The target is the bacterial phosphocarrier protein HPr (histidine-containing protein).

Target sequence: MEKEIIIGSTAGLHATLAAKVVQTASKYAVDIKLYYKDKTVDLKSILGLMSLAVPKGENVKIVAAGPHAEEAIKEIASILG

Starting antibody Fv, numbered sequentially along each chain: VH: QVQLQESGPGLVKPSETLSLTCTVSGFSVSNQLWHWVRQAPGKGLEWLGVIYNSEFTNYNTPFTSRLTISVDTSKNQFSLKLSSVTAADTAVYYCARFLYPGYFHWGQGTLVTVSS VL: EIVLTQSPDFQSVTPKEKVTITCRASQSVNKFLHWYQQKPDQSPKLLIKHATESVSGIPSRFSGSGSGTDFTLTINSLEAEDAATYYCQQTLYLPVTFGQGTKLEIK

This is the structural model for those sequences.
Amino acid sequence: MEKEIIIGSTAGLHATLAAKVVQTASKYAVDIKLYYKDKTVDLKSILGLMSLAVPKGENVKIVAAGPHAEEAIKEIASILG
Amino acid sequence: QVQLQESGPGLVKPSETLSLTCTVSGFSVSNQLWHWVRQAPGKGLEWLGVIYNSEFTNYNTPFTSRLTISVDTSKNQFSLKLSSVTAADTAVYYCARFLYPGYFHWGQGTLVTVSS
Amino acid sequence: EIVLTQSPDFQSVTPKEKVTITCRASQSVNKFLHWYQQKPDQSPKLLIKHATESVSGIPSRFSGSGSGTDFTLTINSLEAEDAATYYCQQTLYLPVTFGQGTKLEIK
């Protein structure tokens, strides 16, 4: 299951937003990753996610596998977009 | 290329504040995850905390009341202040950068001795 | 907090022998487990990143295996210069944590 998202936050994927995404992803027993340009991070890793420093308006792809993948992607997309 | 250099007083008196600076060369201090780690003589490695710009910090639980990490973009530095030190705070202090996808690039380390 | 438990704490070894050091995490850290070598008065030197990935400039006798909770560092044919303390580190969760260390000495 995958979804492309344009980062809507005026400050981009900043620390507060990243913490919320990681907290949300951690609720699900799924393998969930974010792709930005040629980089991939585990969405359960706050250090990984923040290391990308994704600006506002940039496109990311969320990929999830496992029994609640669609629910996880939907909730994370609502936080990012 | 990217160099991290710790600096500060090598000797600090008990009950005073330990202050260290990490000077970053060849790279901007902005938009990076900067860490402090220490190692007491003959002991293991102990993570102290991380900072990202002025917007995110996380301190290891034993240090939350005594530790401040900050960034100075004008000097391209980040710093550590540890208040109310005792002899137990004697250690080599390392600054480090978190590198994608998830490992550290370490500074050279600086010994700080807490002694009267 | 993720506890990393290394085994053994200390090992006296003969050159040319194969050495294994284990690191067990108290919960899964996926592949975010790294191995360091530290010699006296030096900063930690990265040997293996992400459990199994080689690092440029590190001799091929060093290899890593495992994922999740159980990890192994292998030195396939020990050299005298490999006498050092070895640490595992996890970087998936905060706080970042290290194993207690494994000291290797040469017989």

All structures and binding effects described here were computed, not measured.

Per the model, the first change, VH L33→D, probably lowered affinity for HPr sharply. In the starting design, this CDR-H1 leucine lay against L47, M50 and S51 on an HPr helix; with aspartate, no reliable binding pose emerged. Burying a charge against nonpolar side chains is costly, which may explain the loss. The starting design remained the parent.

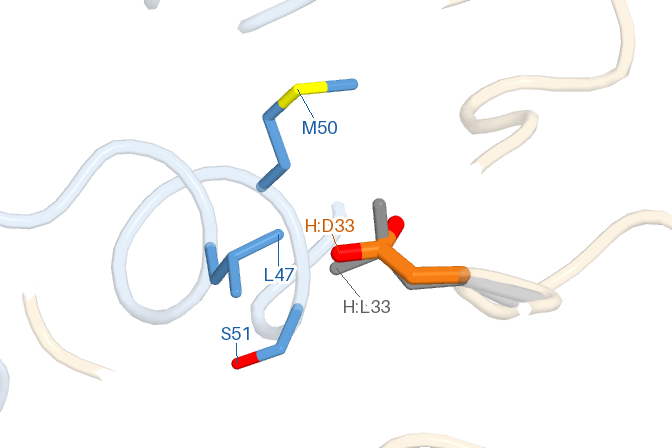
VH L33→D laid onto the parent's pose near HPr L47, M50 and S51, with the old side chain gray, the new one orange and target residues blue. The close-ups each come from a single predicted structure, whose polar contacts are dashed; some don't hold up in repeat predictions, and the text doesn't count them.

In the VH F98→Y/VL L92→I mutant, predicted binding was stronger than in the parent. The CDR-H3 tyrosine kept phenylalanine's contacts with HPr L47, G48 and S51 and added a hydrogen bond to the G48 backbone. In CDR-L3, isoleucine kept leucine's contact with HPr S45, reached D42 as well, and hydrogen-bonded to S45 through its own backbone. Either change could account for the gain. Both were carried forward in the new parent.

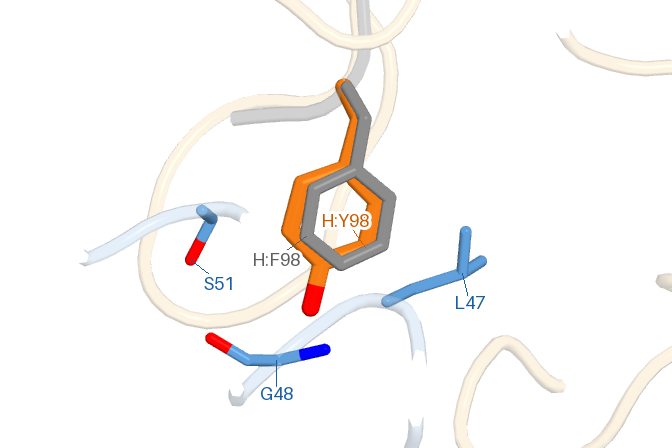
VH F98→Y beside HPr L47, G48 and S51.

In this binder, VH L33→Q greatly reduced predicted binding. The leucine's packing against HPr L47, M50 and S51 gave way to an uncertain pose. Glutamine is polar but neutral, suggesting that charge was not the only problem with aspartate. The parent kept its leucine.

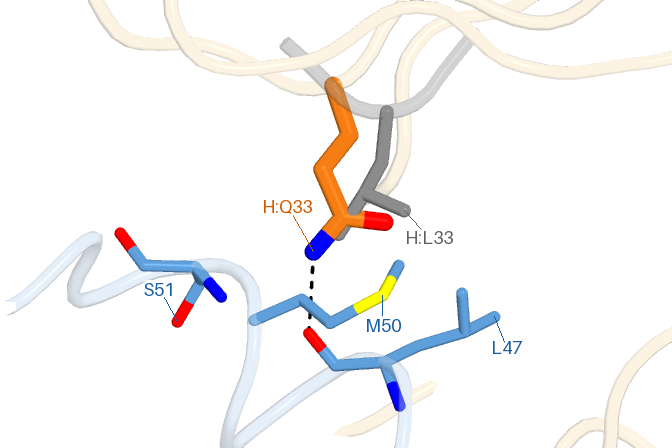
VH L33→Q beside HPr L47, M50 and S51.

The pair VH L33→F/VL I92→L was predicted to make the antibody bind far worse. The mutant could not be placed reliably, leaving in doubt both the VH contacts with the helix and the VL contacts with HPr D42 and S45. Phenylalanine may be too bulky here, and the VL change merely restored the starting residue, but their effects were not separated. Neither was kept.

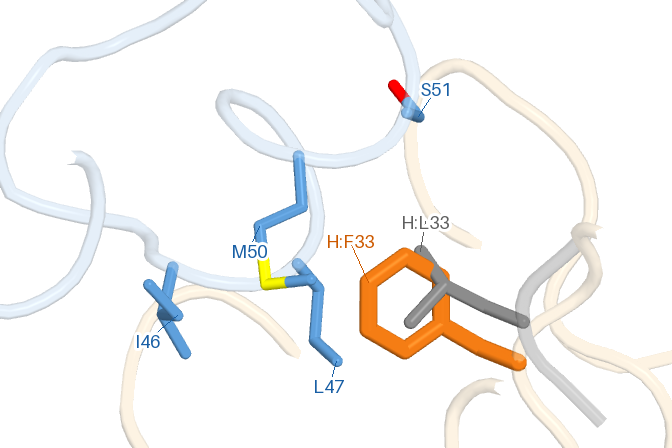
VH L33→F beside HPr I46, L47, M50 and S51.

The modelled interaction with HPr suffered badly in the VL L94→F mutant. The parent's CDR-L3 leucine nestled against HPr I46 and L47, whereas phenylalanine yielded no dependable pose. Both are hydrophobic, so size or shape is the likelier issue: a broad, flat ring may not fit where a branched chain does. Leucine stayed.

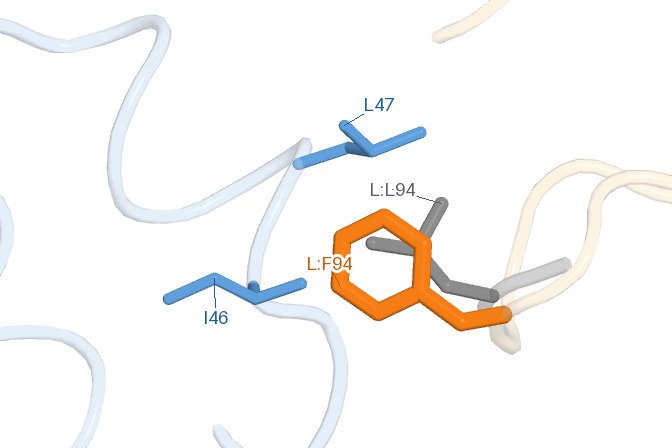
VL L94→F laid onto the parent's pose near HPr I46 and L47.

According to the model, VH F56→V/VH Y100→D probably cut affinity steeply. In the parent, F56 of CDR-H2 covered HPr A15, I46 and M50, while Y100 of CDR-H3 touched HPr K39 and V41 and hydrogen-bonded to the T40 backbone. Without the two rings, the pose became uncertain. Lost packing is a plausible cause, though neither change can be singled out. The parent stood.

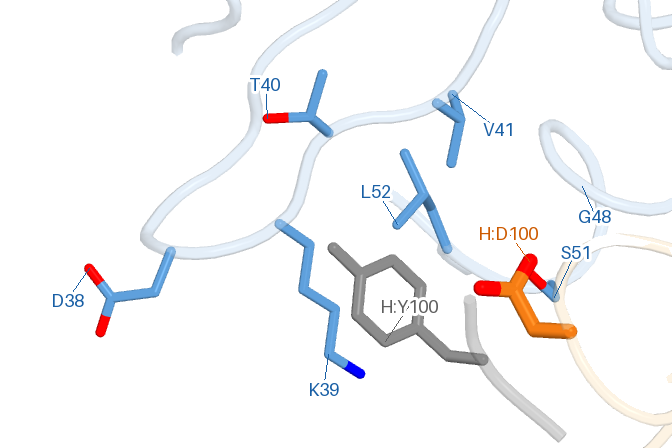
VH Y100→D among HPr residues including K39, T40 and V41.

In the VH V50→L mutant, computed binding was much weaker than in the parent. This CDR-H2 valine only grazed HPr L47, and leucine grazed I46 instead. Elsewhere, the hydrogen bond from VL N30 to HPr D42 disappeared. The larger side chain may have nudged the complex out of register, despite making so little contact itself. Valine was retained.

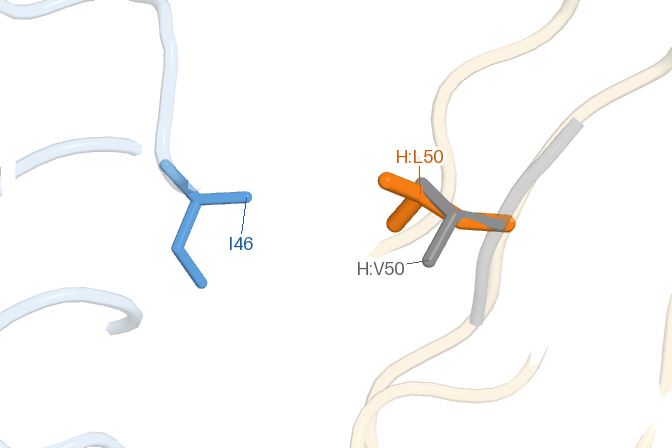
VH V50→L near HPr I46, with the parent laid onto the mutant's pose.

In this antibody, VH Y98→V severely reduced expected binding. Tyrosine had rested on HPr L47, G48 and S51 and hydrogen-bonded to the G48 backbone; the mutant had no convincing pose. Valine is probably too short to reach across that helical surface, and it has no hydroxyl. The change was dropped.

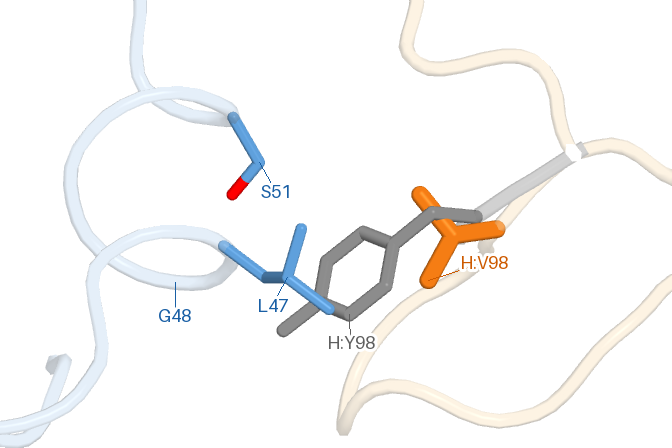
VH Y98→V laid onto the parent's pose near HPr L47, G48 and S51.

VH Y100→P made the antibody bind far worse in the prediction. The tyrosine's contacts with HPr K39 and V41 and its hydrogen bond to the T40 backbone gave way to an unsettled pose. Proline lacks both the reach and the hydrogen-bond donors of tyrosine, and it may also have distorted CDR-H3. The parent was unchanged.

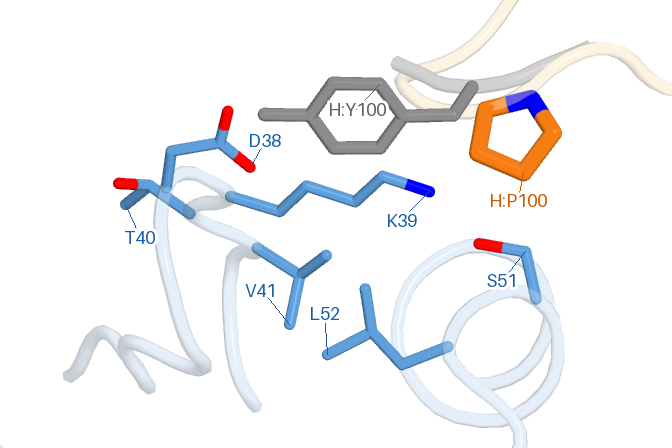
VH Y100→P laid onto the parent's pose near HPr residues including K39, T40 and V41.

The predicted interaction with HPr benefited from VH H35→F. Both the old and new CDR-H1 residues pressed against HPr L47, so no new partner was gained. A nonpolar ring probably suits that leucine better than histidine, whose nitrogens need hydrogen-bond partners when buried. This mutant became the parent.

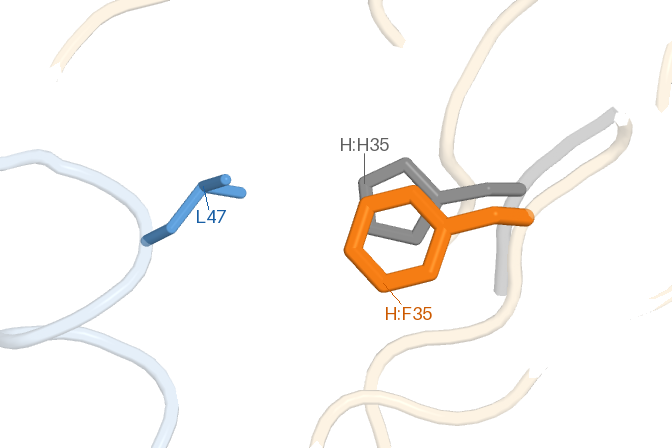
VH H35→F beside HPr L47.

Per the model, VH Y100→N probably lowered affinity by a wide margin. In this parent, tyrosine leaned on HPr K39 and hydrogen-bonded to the T40 backbone; asparagine gave no trustworthy pose. Although it can form hydrogen bonds, asparagine probably offers too little surface to lie along this strand. Tyrosine was kept.

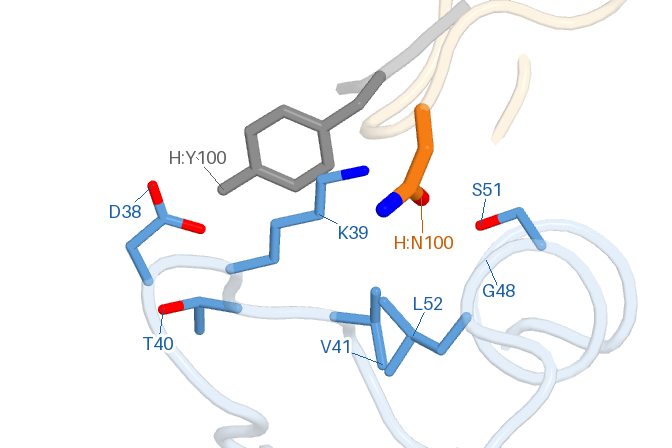
VH Y100→N among HPr residues including K39, T40 and V41.

With VL L94→F, now tried alongside VH F35, modelled binding was far weaker than in the parent. Replacing the leucine that met HPr I46 and L47 again left the pose uncertain. The same result in two backgrounds strengthens the inference that the ring fits poorly here, and the change was again set aside.

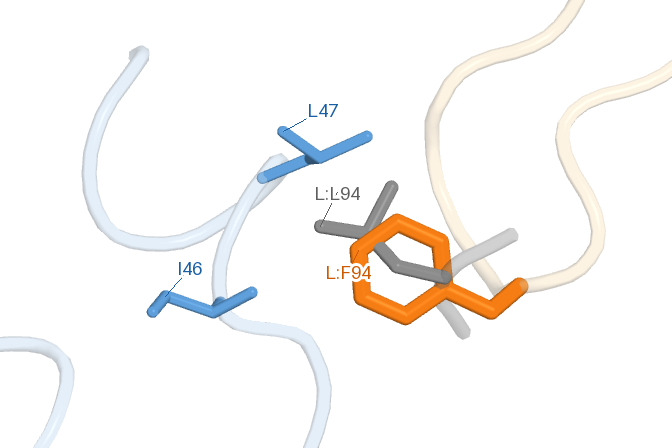
VL L94→F beside HPr I46 and L47.

In this binder, VH Y100→W sharply reduced computed binding. Where tyrosine had met HPr K39 and the T40 backbone, tryptophan produced no well-defined complex. An aromatic ring alone was apparently not enough. Taken with the other replacements, this suggests a need for tyrosine's particular shape and chemistry, which the parent retained.

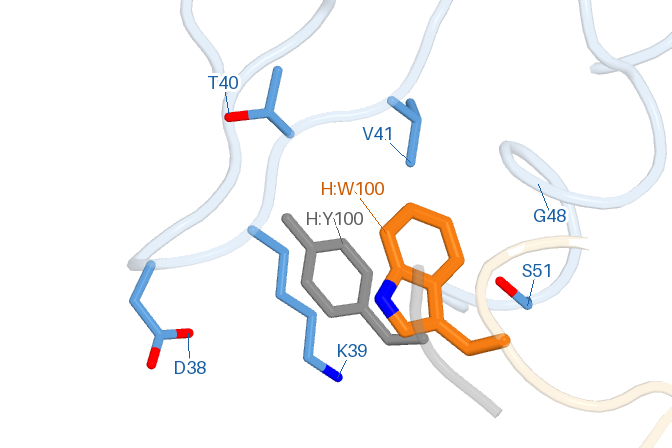
VH Y100→W among HPr residues including K39, T40 and V41.

VH E55→R was predicted to make the antibody bind much worse. The CDR-H2 glutamate touched HPr A15, whereas arginine held no consistent contact with the target. Reversed charge or added length may be unfavorable there, but losing that small contact does not fully explain so large a drop. Glutamate stayed.

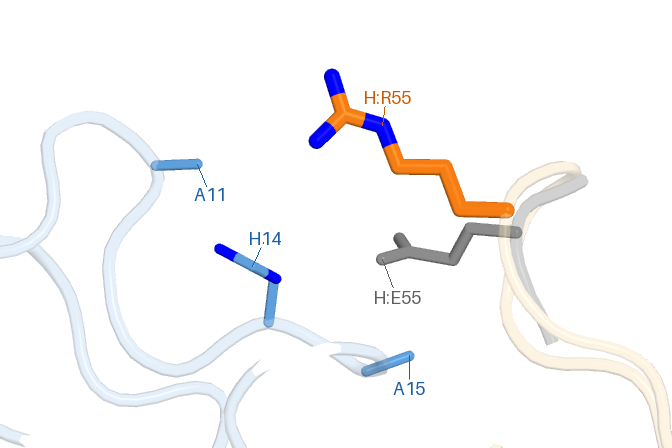
VH E55→R near HPr A11, H14 and A15.

The modelled interaction with HPr benefited in the VL F32→N mutant. The CDR-L1 phenylalanine had sat against HPr D42, while asparagine made no lasting contact with the target. The contacts alone do not explain the gain, though removing a nonpolar ring may have left the aspartate better hydrated. The change was kept.

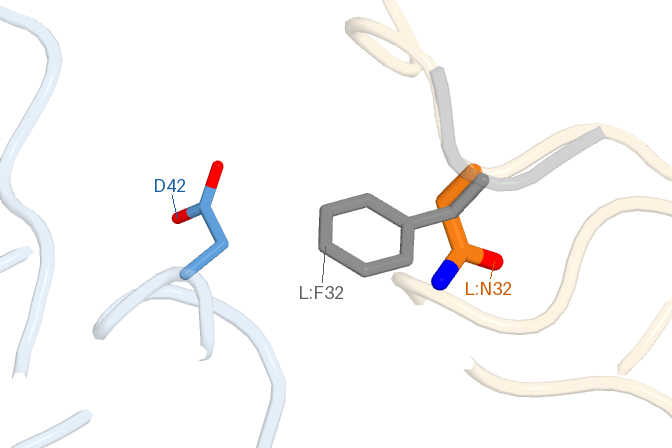
VL F32→N near HPr D42.

That mutant was the best design overall, combining VH H35→F/VH F98→Y/VL F32→N/VL L92→I. Its interface was modelled with confidence, and it was predicted to bind far better than the starting design.

Final sequence: VH: QVQLQESGPGLVKPSETLSLTCTVSGFSVSNQLWFWVRQAPGKGLEWLGVIYNSEFTNYNTPFTSRLTISVDTSKNQFSLKLSSVTAADTAVYYCARYLYPGYFHWGQGTLVTVSS VL: EIVLTQSPDFQSVTPKEKVTITCRASQSVNKNLHWYQQKPDQSPKLLIKHATESVSGIPSRFSGSGSGTDFTLTINSLEAEDAATYYCQQTIYLPVTFGQGTKLEIK

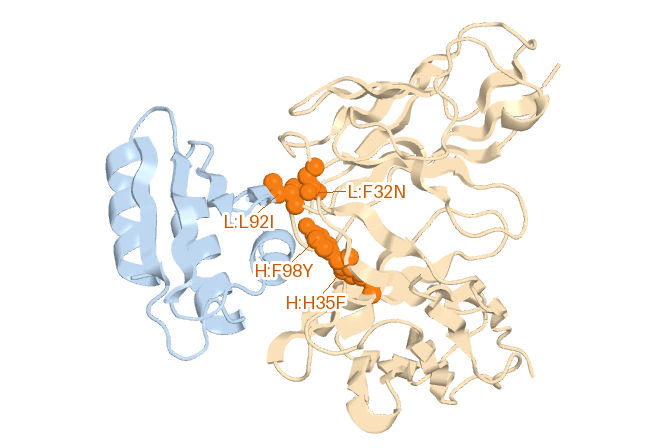
The final complex, with HPr pale blue, the antibody pale orange and the side chains that differ from the start shown as orange spheres.

The predictions favor a binder that surrounds HPr's helical patch of I46, L47, M50 and S51 with closely fitted, largely nonpolar side chains. HPr L47 is the hub, met by leucines at VH 33 and VL 94, phenylalanine at VH 35 and tyrosine at VH 98. That tyrosine's hydrogen bond to HPr G48 was absent from the final model, so its packing may matter more. VH Y52 and F56 add aromatic cover over HPr M50, though neither was tested alone.

Around this core, the predictions favor tyrosine at VH 100 against HPr K39 and the T40 backbone, and glutamate at VH 55 beside HPr A15. On the VL side, the favored design has N30 hydrogen-bonding to HPr D42, I92 meeting HPr D42 and S45, and a small polar asparagine in place of a ring at VL 32. The predictions argue against polar or charged residues at VH 33, extra bulk at VH 50 or VL 94 (and possibly VH 33), a short side chain at VH 98, arginine at VH 55, and replacing VH Y100.